Nanobody mutations against a family 3 glycoside hydrolase domain

The starting design is a nanobody of 126 residues, modelled against a mostly helical patch of a glycoside hydrolase family 3 N-terminal domain-containing protein from Actinomycetes. All structures and binding effects described here come from computation, not from experiment.

Target sequence: PTAVAQGNLSTSTLKHDAETWGHQLKKAGVNLNLAPVLDTVPKHFGNNPPIGDLDREYGHTTGRVRTHGLAYAAGMTAAGVDVTVKHFPGLGRVHGNTDTTAGVTDTTTTRHDSYLAPYAAAVKAGAPFVMMSTAIYRRIDPSHPAAFSRTIVTGMLRGDLGFRGVVISDDLGAARQVAKYSVGDRAVDFVKAGGDMVLTVDAGQAKTMTAALLKRARNNAGFEKKVNAAALLVLRAKQARGLL

Starting nanobody: QVQLVESGGGLVQAGGSLRLSCAASGRTSRIQTTGWFRQAQGKEREFVATIWKALNLPYYTNSVKGRFTISRDDATNTVYLQMNSLKPEDTAIYYCAASRIIVPPFLIEEEYFDYWGQGTQVTVSS

The predicted pose of the binder on its target:
């Protein structure tokens, strides 16, 4: 069922159902789920293509999103599937879909916004993965998509919220929001901002992205340290699931 | 910079054993991955085994699992490859390689390795 429909269940029912779904995923060989969505879409916001228009939100208040997103995460975790809360710092207040539209900008969210509360709660609960939005957040860093913003990734997610797990990107392969960046720069800029794991729907880009990361690391000791720190976080996540 | 010197190669009959050594000198503190590649006559150089300084984890290509063991001696900055149950198909020049990054298991390729040794010949007679 949709996240909207899941938002109408009791949290105990949702946790139970998510555990059942998690066992099904694990039986199929899946150990990382790119869910739950913790983006809050305000009631009467209007057109919200990435989330609200697709029924991907648990509700219209941060409280409902928090309680139901965490219930889902707890169920998946109980089944042995790592969760990814997404799309930090939030896609519930944009009027374009970053996959299909360039220049997608959130004009409302601030650095200490109340809409970050579901993410703060998930971090406190030990969420192992956070996925970054690629939208631009005008009131936080108007110059960079969130995934490429050191202010947002390192300052807010790592610093303000204290997240110590794996930061994964939203799609950097085909998304129109990042099309103006070269394939290599998408990977480099994400890691520079504090990201750990690049997601791309275009497998053919992996070699280009890897070459760009290696070239930068060879020429910059600070970046080399970031690459090794990112790799270690991914290895630790695999170790925690017995995958090493 | 870093210099890698291999030793321990030679001629051995099938079923025998050899122990290869890779001694590292220079600025070795930044090395995160050390490993072995091999190149048989007329073939491309291929991955054999690596060991990561972080978590001290080894990783092996499928054809050598259970027969080869990679290990580190931190006191001497030396990495070893113990090769048991050798087969004629193991005949190759064996190269030690090192990287300043943690090279991920499924993407171990020559381009990720910064430093290379001169190679040591291993010949396994039938």
């Amino acid at each position: 069922p949709t996240a909207v429909a899941q938002g109408n269940l009791s949290t105990s029912t949702l946790k139970h159902d998510a555990e059942t779904w998690g066992h099904q995923l694990k039986k199929a060989g899946v150990n990382l789920n790119l869910a739950p969505v913790l983006d809050t879409v305000p009631k009467h916001f209007g057109n919200n293509p990435p989330i609200g228009d697709l029924d991907r939100e648990y509700g219209h208040t941060t409280g409902r999103v928090r309680t139901h997103g965490l219930a889902y995460a707890a169920g998946m975790t109980a089944a042995g599937v790592d969760v990814t809360v997404k799309h930090f710092p939030g896609l519930g207040r944009v009027h374009g879909n970053t996959d299909t539209t360039a220049g997608v900008t959130d004009t409302t969210t601030t650095r200490h916004d109340s809409y970050l509360a579901p993410y703060a709660a998930a971090v406190k609960a030990g969420a192992p993965f956070v996925m970054m939005s690629t939208a631009i957040y005008r009131r936080i860093d108007p110059s960079h998509p969130a995934a490429f913003s050191r202010t947002i990734v390192t300052g807010m997610l790592r610093g303000d919220l204290g997240f110590r797990g794996v930061v994964i990107s939203d799609d950097l392969g085909a998304a129109r929001q990042v099309a103006k960046y070269s394939v290599g720069d998408r990977a480099v800029d994400f890691v520079k901002a504090g990201g750990d794991m690049v997601l791309t729907v275009d497998a053919g880009q992996a070699k280009t992205m890897t070459a760009a990361l290696l070239k930068r690391a060879r020429n910059n000791a600070g970046f080399e340290k970031k690459v090794n720190a990112a790799a270690l976080l991914v290895l630790r996540a695999k170790q925690a699931r017995g995958l090493l | 910079q870093v210099q890698l010197v291999e030793s321990g190669g030679g001629l051995v009959q099938a079923g025998g054993s050899l122990r290869l050594s890779c001694a590292a000198s220079g600025r070795t503190s930044r090395i995160q991955t050390t490993g072995w590649f091999r190149q048989a006559q007329g073939k491309e150089r291929e991955f054999v085994a690596t060991i990561w300084k972080a978590l001290n984890l080894p990783y092996y290509t499928n054809s050598v699992k259970g027969r080869f063991t990679i290990s580190r001696d931190d006191a001497t900055n030396t990495v070893y490859l113990q090769m048991n149950s050798l087969k004629p198909e193991d005949t190759a020049i064996y190269y030690c390689a090192a990287s300043r990054i943690i090279v991920p298991p499924f993407l171990i390729e020559e381009e990720y390795f910064d430093y290379w040794g001169q190679g040591t010949q291993v010949t396994v007679s039938s």

Residues are numbered sequentially along each chain, without an antibody numbering scheme. CDR3 supplies most of the starting interface. Its Arg100 forms a salt bridge with target Glu224, although it also lies near the like-charged target Arg218. Binder Arg100 and Ile102 both make backbone hydrogen bonds to target Asn228, and Ile102 also rests against target Ala231 and Leu232. Binder Ile101 and Tyr112 cover target Leu214, while target Arg218 makes a salt bridge with binder Asp114 and a backbone hydrogen bond with binder Glu111.

In CDR1, Arg30 pairs with target Glu224 and Gln32 lies against target Asn228. In CDR2, Leu55 meets target Leu232 and Leu235, and Leu57 meets target Leu244. Each mutant is made from, and compared with, the best design so far, called the parent.

1. Ile102→Tyr in CDR3 is predicted to leave binding about the same. The tyrosine keeps the backbone hydrogen bond to target Asn228 and the contact with Ala231, but trades packing against Asn228 and Leu232 for Leu235. Binder Trp52 picks up target Leu232, so the nonpolar surface seems to stay covered either way. The parent keeps Ile102.

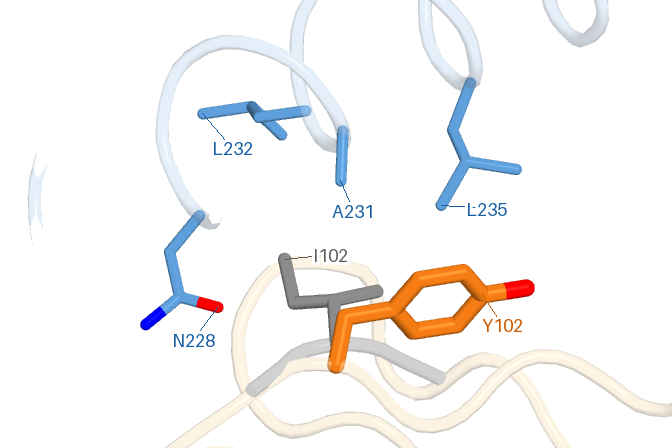
Ile102→Tyr beside target Asn228, Ala231, Leu232 and Leu235, with the old side chain in gray, the new one in orange and the target's residues in blue. These views use one predicted model apiece and draw its polar contacts as dashes; a bond that most other predictions lack is treated as absent in the text.

2. Arg30→His in CDR1 makes little difference to predicted binding. Histidine, shorter and mostly uncharged, loses the salt bridge to target Glu224 and finds no lasting contact in its place. That bridge appears dispensable, perhaps because binder Arg100 also pairs with Glu224. Arg30 stays.

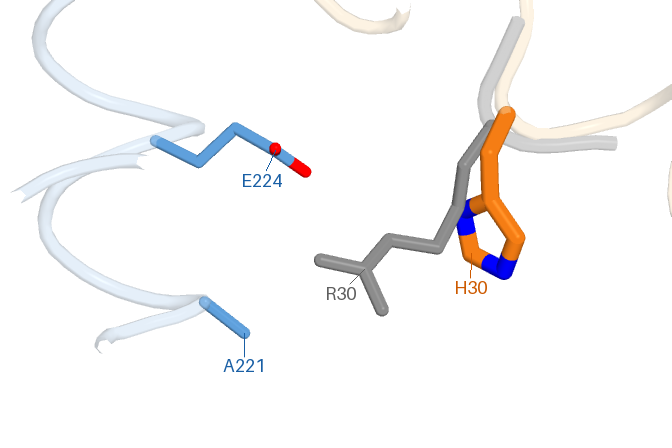
Arg30→His with target Ala221 and Glu224.

3. Tyr112→Ile in CDR3 is predicted to strengthen binding. Both side chains lie against target Leu214, and the mutant loses the backbone hydrogen bond between binder Glu111 and target Arg218, so the contacts alone do not explain the gain. An aliphatic side chain may simply fit beside this leucine more easily than a bulky aromatic ring. This mutant becomes the parent.

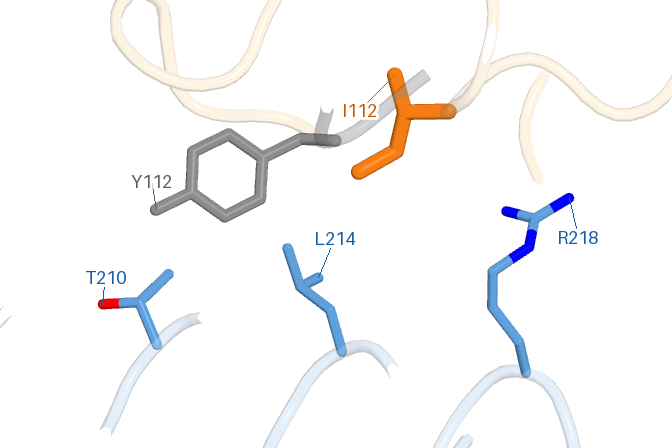
Tyr112→Ile with target Thr210, Leu214 and Arg218.

4. Leu55→Val in CDR2 and Leu107→Phe in CDR3 together leave predicted binding essentially unchanged. In this parent, Leu55 lies against target Gln239 and Leu107 against target Thr210. The valine only grazes target Leu232 and Arg236, and the phenylalanine only brushes Thr210. Binder Gln32 also leaves target Asn228, but binder Trp52, Leu57 and Ile101 gain contacts with target Leu244, Gln239 and Val227, respectively, which may offset the losses. Neither mutation is kept.

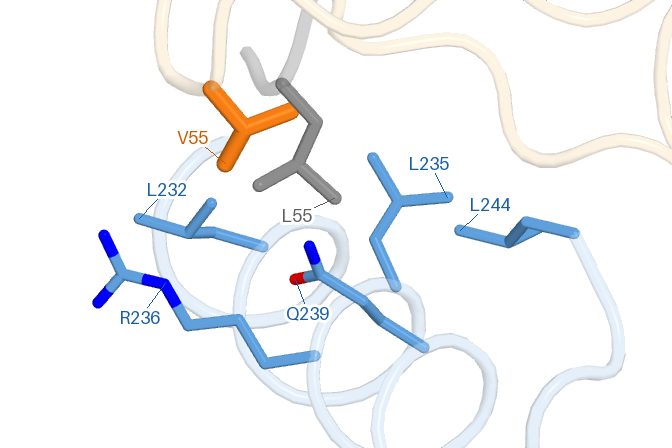
Leu55→Val with target Leu232, Leu235, Arg236, Gln239 and Leu244.

5. With Leu55→Phe, predicted binding holds level. The larger ring keeps the leucine's contact with target Gln239 and also reaches Leu232, Leu235 and Leu244. An aromatic ring is a reasonable partner for these leucines, yet the extra packing brings no clear benefit, which suggests that this position has little influence. The parent keeps Leu55.

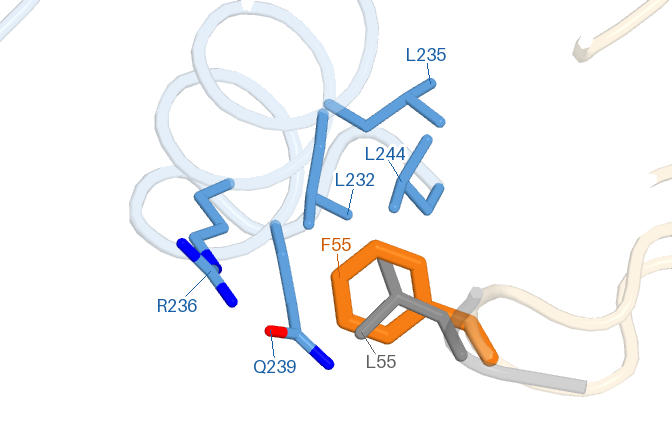
Leu55→Phe with target Leu232, Leu235, Arg236, Gln239 and Leu244.

6. Gln32→Leu in CDR1 is predicted to weaken binding. Leucine sits against target Asn228 as glutamine does, and the backbone hydrogen bond between binder Glu111 and target Arg218 even returns, so no lost contact accounts for the drop. One plausible reading is that the polar amide of Asn228 is better matched by another amide than by a hydrocarbon. Gln32 is retained.

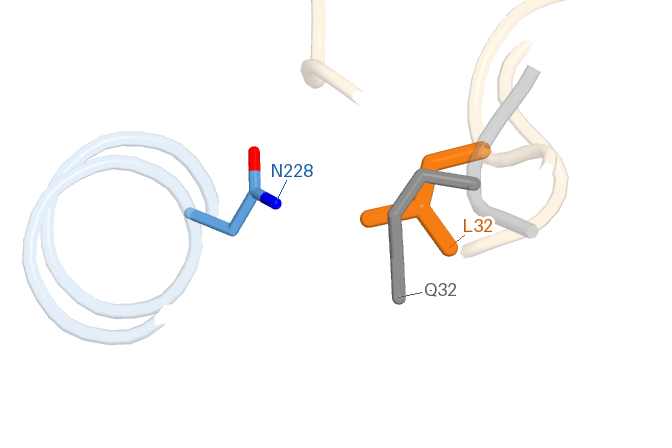
Gln32→Leu with target Asn228.

7. Arg100→Leu combined with Phe106→Tyr, both in CDR3, has no clear effect on predicted binding. Leu100 still lies against target Glu224 and keeps the backbone hydrogen bond to Asn228. It gives up the salt bridge to Glu224 but also removes a positive charge from beside target Arg218, and these effects may cancel. Neither aromatic residue at binder position 106 holds a contact with the target, while binder Glu111 regains its bond to Arg218. The pair is not carried forward.

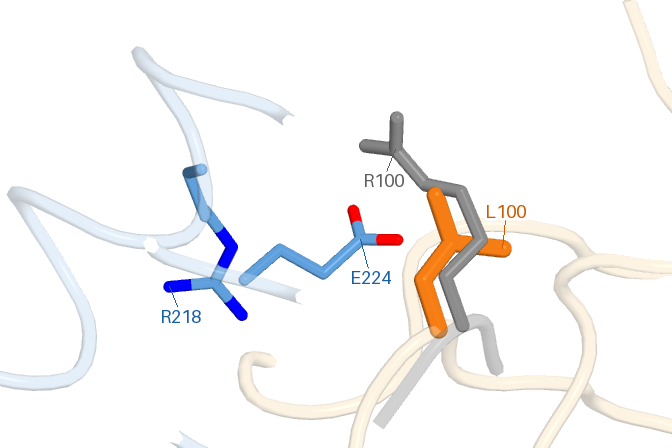
Arg100→Leu with target Arg218 and Glu224.

8. Leu57→Asp in CDR2 is predicted neither to boost nor to diminish binding. The leucine rests on target Leu244, whereas the short, charged aspartate only skims it. Losing this hydrophobic contact at so little cost suggests that it is peripheral, as might fit a residue at the very end of the target sequence. Leu57 remains.

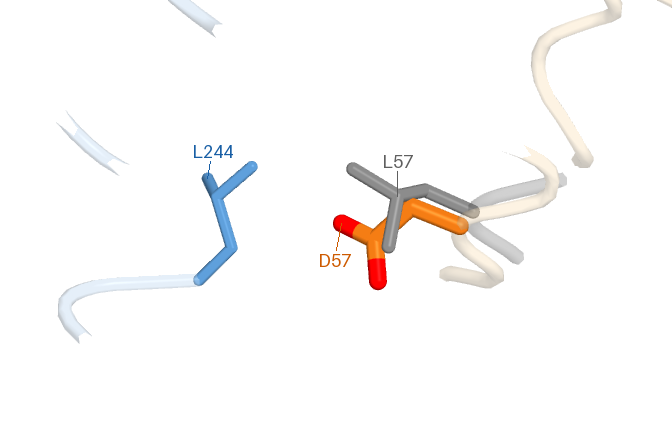
Leu57→Asp with target Leu244.

9. Predicted binding is much the same after Leu107→Ile. Like phenylalanine before it, isoleucine makes only glancing contact with target Thr210. Binder Ile101 gains target Val227 and binder Glu111 recovers its bond to target Arg218, while binder Gln32 parts from target Asn228. Close packing from position 107 appears optional, and the parent is unchanged.

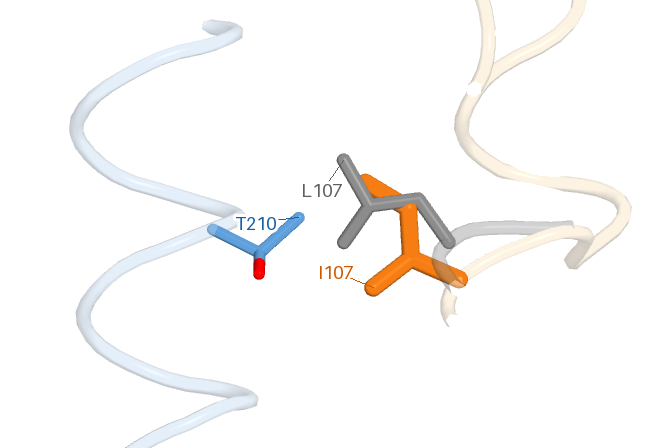
Leu107→Ile with target Thr210, the old binder superimposed on the new pose.

10. Phe106→Glu together with Ile112→Met is predicted to boost binding. Where the phenylalanine has no stable partner, the glutamate forms a salt bridge with target Lys238. The flexible methionine lies against target Thr210 instead of Leu214. Binder Trp52 also gains target Leu244, binder Arg100 hydrogen-bonds to the backbone of target Arg218, and binder Glu111 regains its bond to that residue. The new charge pair is an appealing explanation, but neither mutation is tested alone, so the gain belongs to the two together. Both enter the new parent.

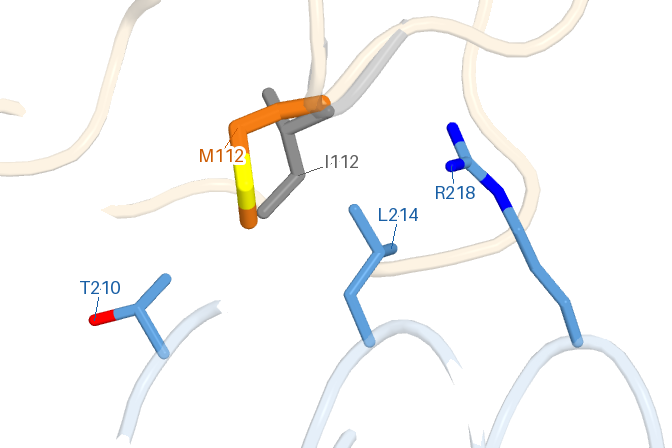
Ile112→Met with target Thr210, Leu214 and Arg218, the old binder superimposed on the new pose.

11. Leu55→Gly leaves predicted binding roughly where it is. In this parent the leucine covers target Leu232 and Leu235, and glycine, with no side chain, keeps neither contact. Binder Ile101, Pro105 and Met112 pick up target Val227, Lys238 and Leu214, respectively. Alongside the valine and phenylalanine mutants, this suggests that size matters little at position 55. Glycine is not adopted.

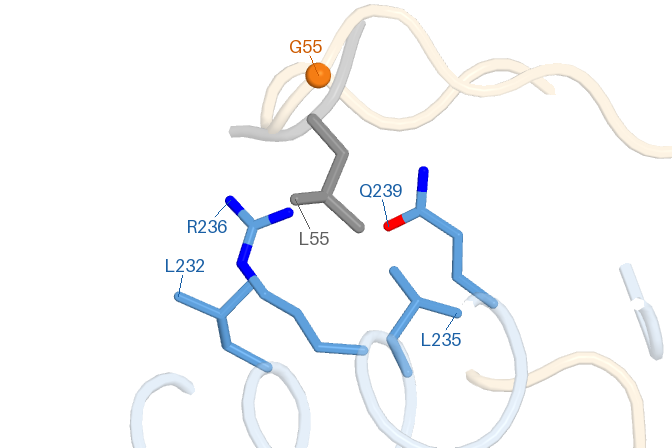
Leu55→Gly with target Leu232, Leu235, Arg236 and Gln239.

12. Leu57→Asn produces no appreciable shift in predicted binding. Asparagine keeps the leucine's contact with target Leu244. Nearby, binder Leu55 gives up target Leu232 and gains Gln239, while binder Ala54 takes over Leu232. Binder Arg100 loses its hydrogen bond to the backbone of target Arg218. As with aspartate, a polar residue seems acceptable at position 57, but the parent keeps leucine.

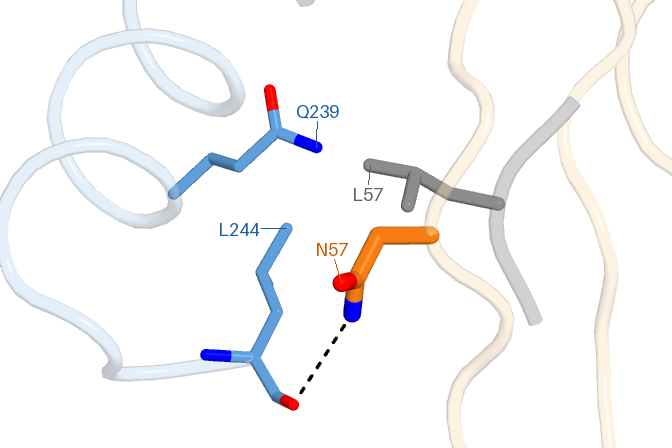
Leu57→Asn with target Gln239 and Leu244.

13. Pro104→Leu in CDR3 is predicted to strengthen binding. Proline only just reaches target Leu235, whereas leucine settles against both Val234 and Leu235. Binder Ile102 loses target Leu235 and binder Leu107 loses target Thr210. The longer hydrophobic side chain probably buries this nonpolar stretch of helix better, although releasing proline's constraint on the loop could also contribute. This mutant becomes the parent.

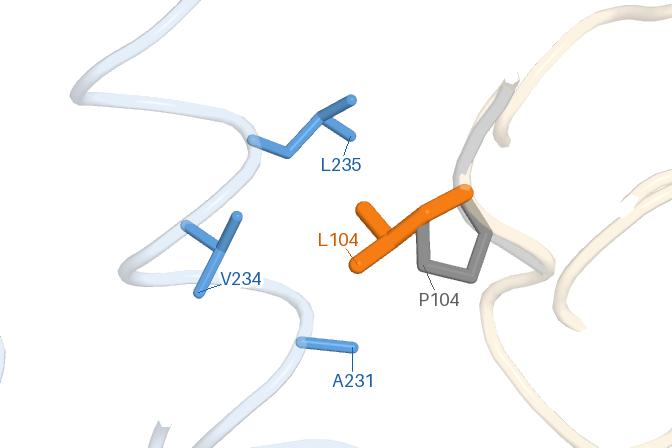
Pro104→Leu with target Ala231, Val234 and Leu235.

14. Arg30→Lys is about neutral for predicted binding. Lysine keeps the positive charge, but the salt bridge to target Glu224 dwindles to a faint contact, and binder Arg100 loses its hydrogen bond to the backbone of target Arg218. As with histidine, the result suggests that little depends on the bridge from position 30. Arg30 is kept.

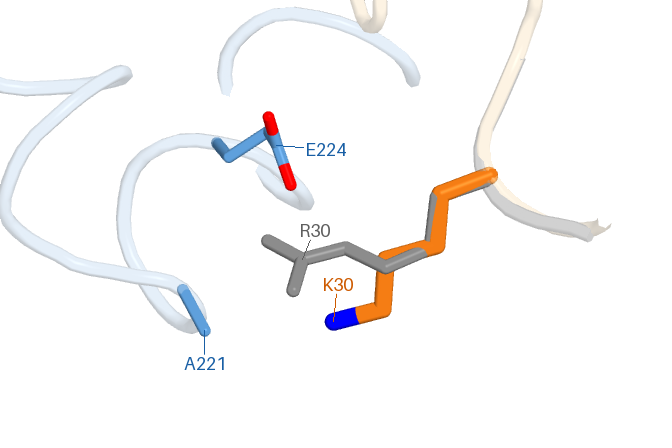
Arg30→Lys with target Ala221 and Glu224.

The best design is mutant 13, which differs from the start by Pro104→Leu, Phe106→Glu and Tyr112→Met, all in CDR3. It is predicted to bind far more strongly than the starting nanobody, and its interface is modelled with confidence.

Final nanobody: QVQLVESGGGLVQAGGSLRLSCAASGRTSRIQTTGWFRQAQGKEREFVATIWKALNLPYYTNSVKGRFTISRDDATNTVYLQMNSLKPEDTAIYYCAASRIIVLPELIEEEMFDYWGQGTQVTVSS

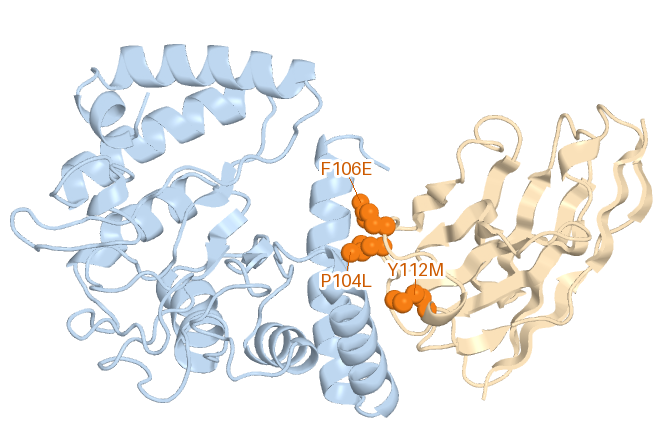
The whole final complex, with the target in pale blue, the binder in pale orange and the side chains that differ from the start as orange spheres.

The predictions favor a binder whose CDR3 covers the target's nonpolar helical surface and meets the charges around it. Binder positions 100 and 102 make backbone hydrogen bonds to target Asn228 that survive the side-chain changes tried there. Position 102 accepts isoleucine or tyrosine against target Ala231, and position 104 favors leucine over proline against target Val234 and Leu235. Position 112 favors an aliphatic residue near target Thr210 and Leu214. Methionine there does best in combination with Glu106, which pairs with target Lys238. Binder Glu111 and Asp114 engage target Arg218, and binder Trp52 lies against target Leu235 and Leu244, though none of these binder residues is tested by mutation.

The predictions argue for keeping the polar Gln32 beside target Asn228 and avoiding leucine there, and against returning to tyrosine at 112 or proline at 104. They show little to gain from the substitutions tried at binder positions 30, 55, 57 and 107, where contacts come and go without a clear change in predicted binding.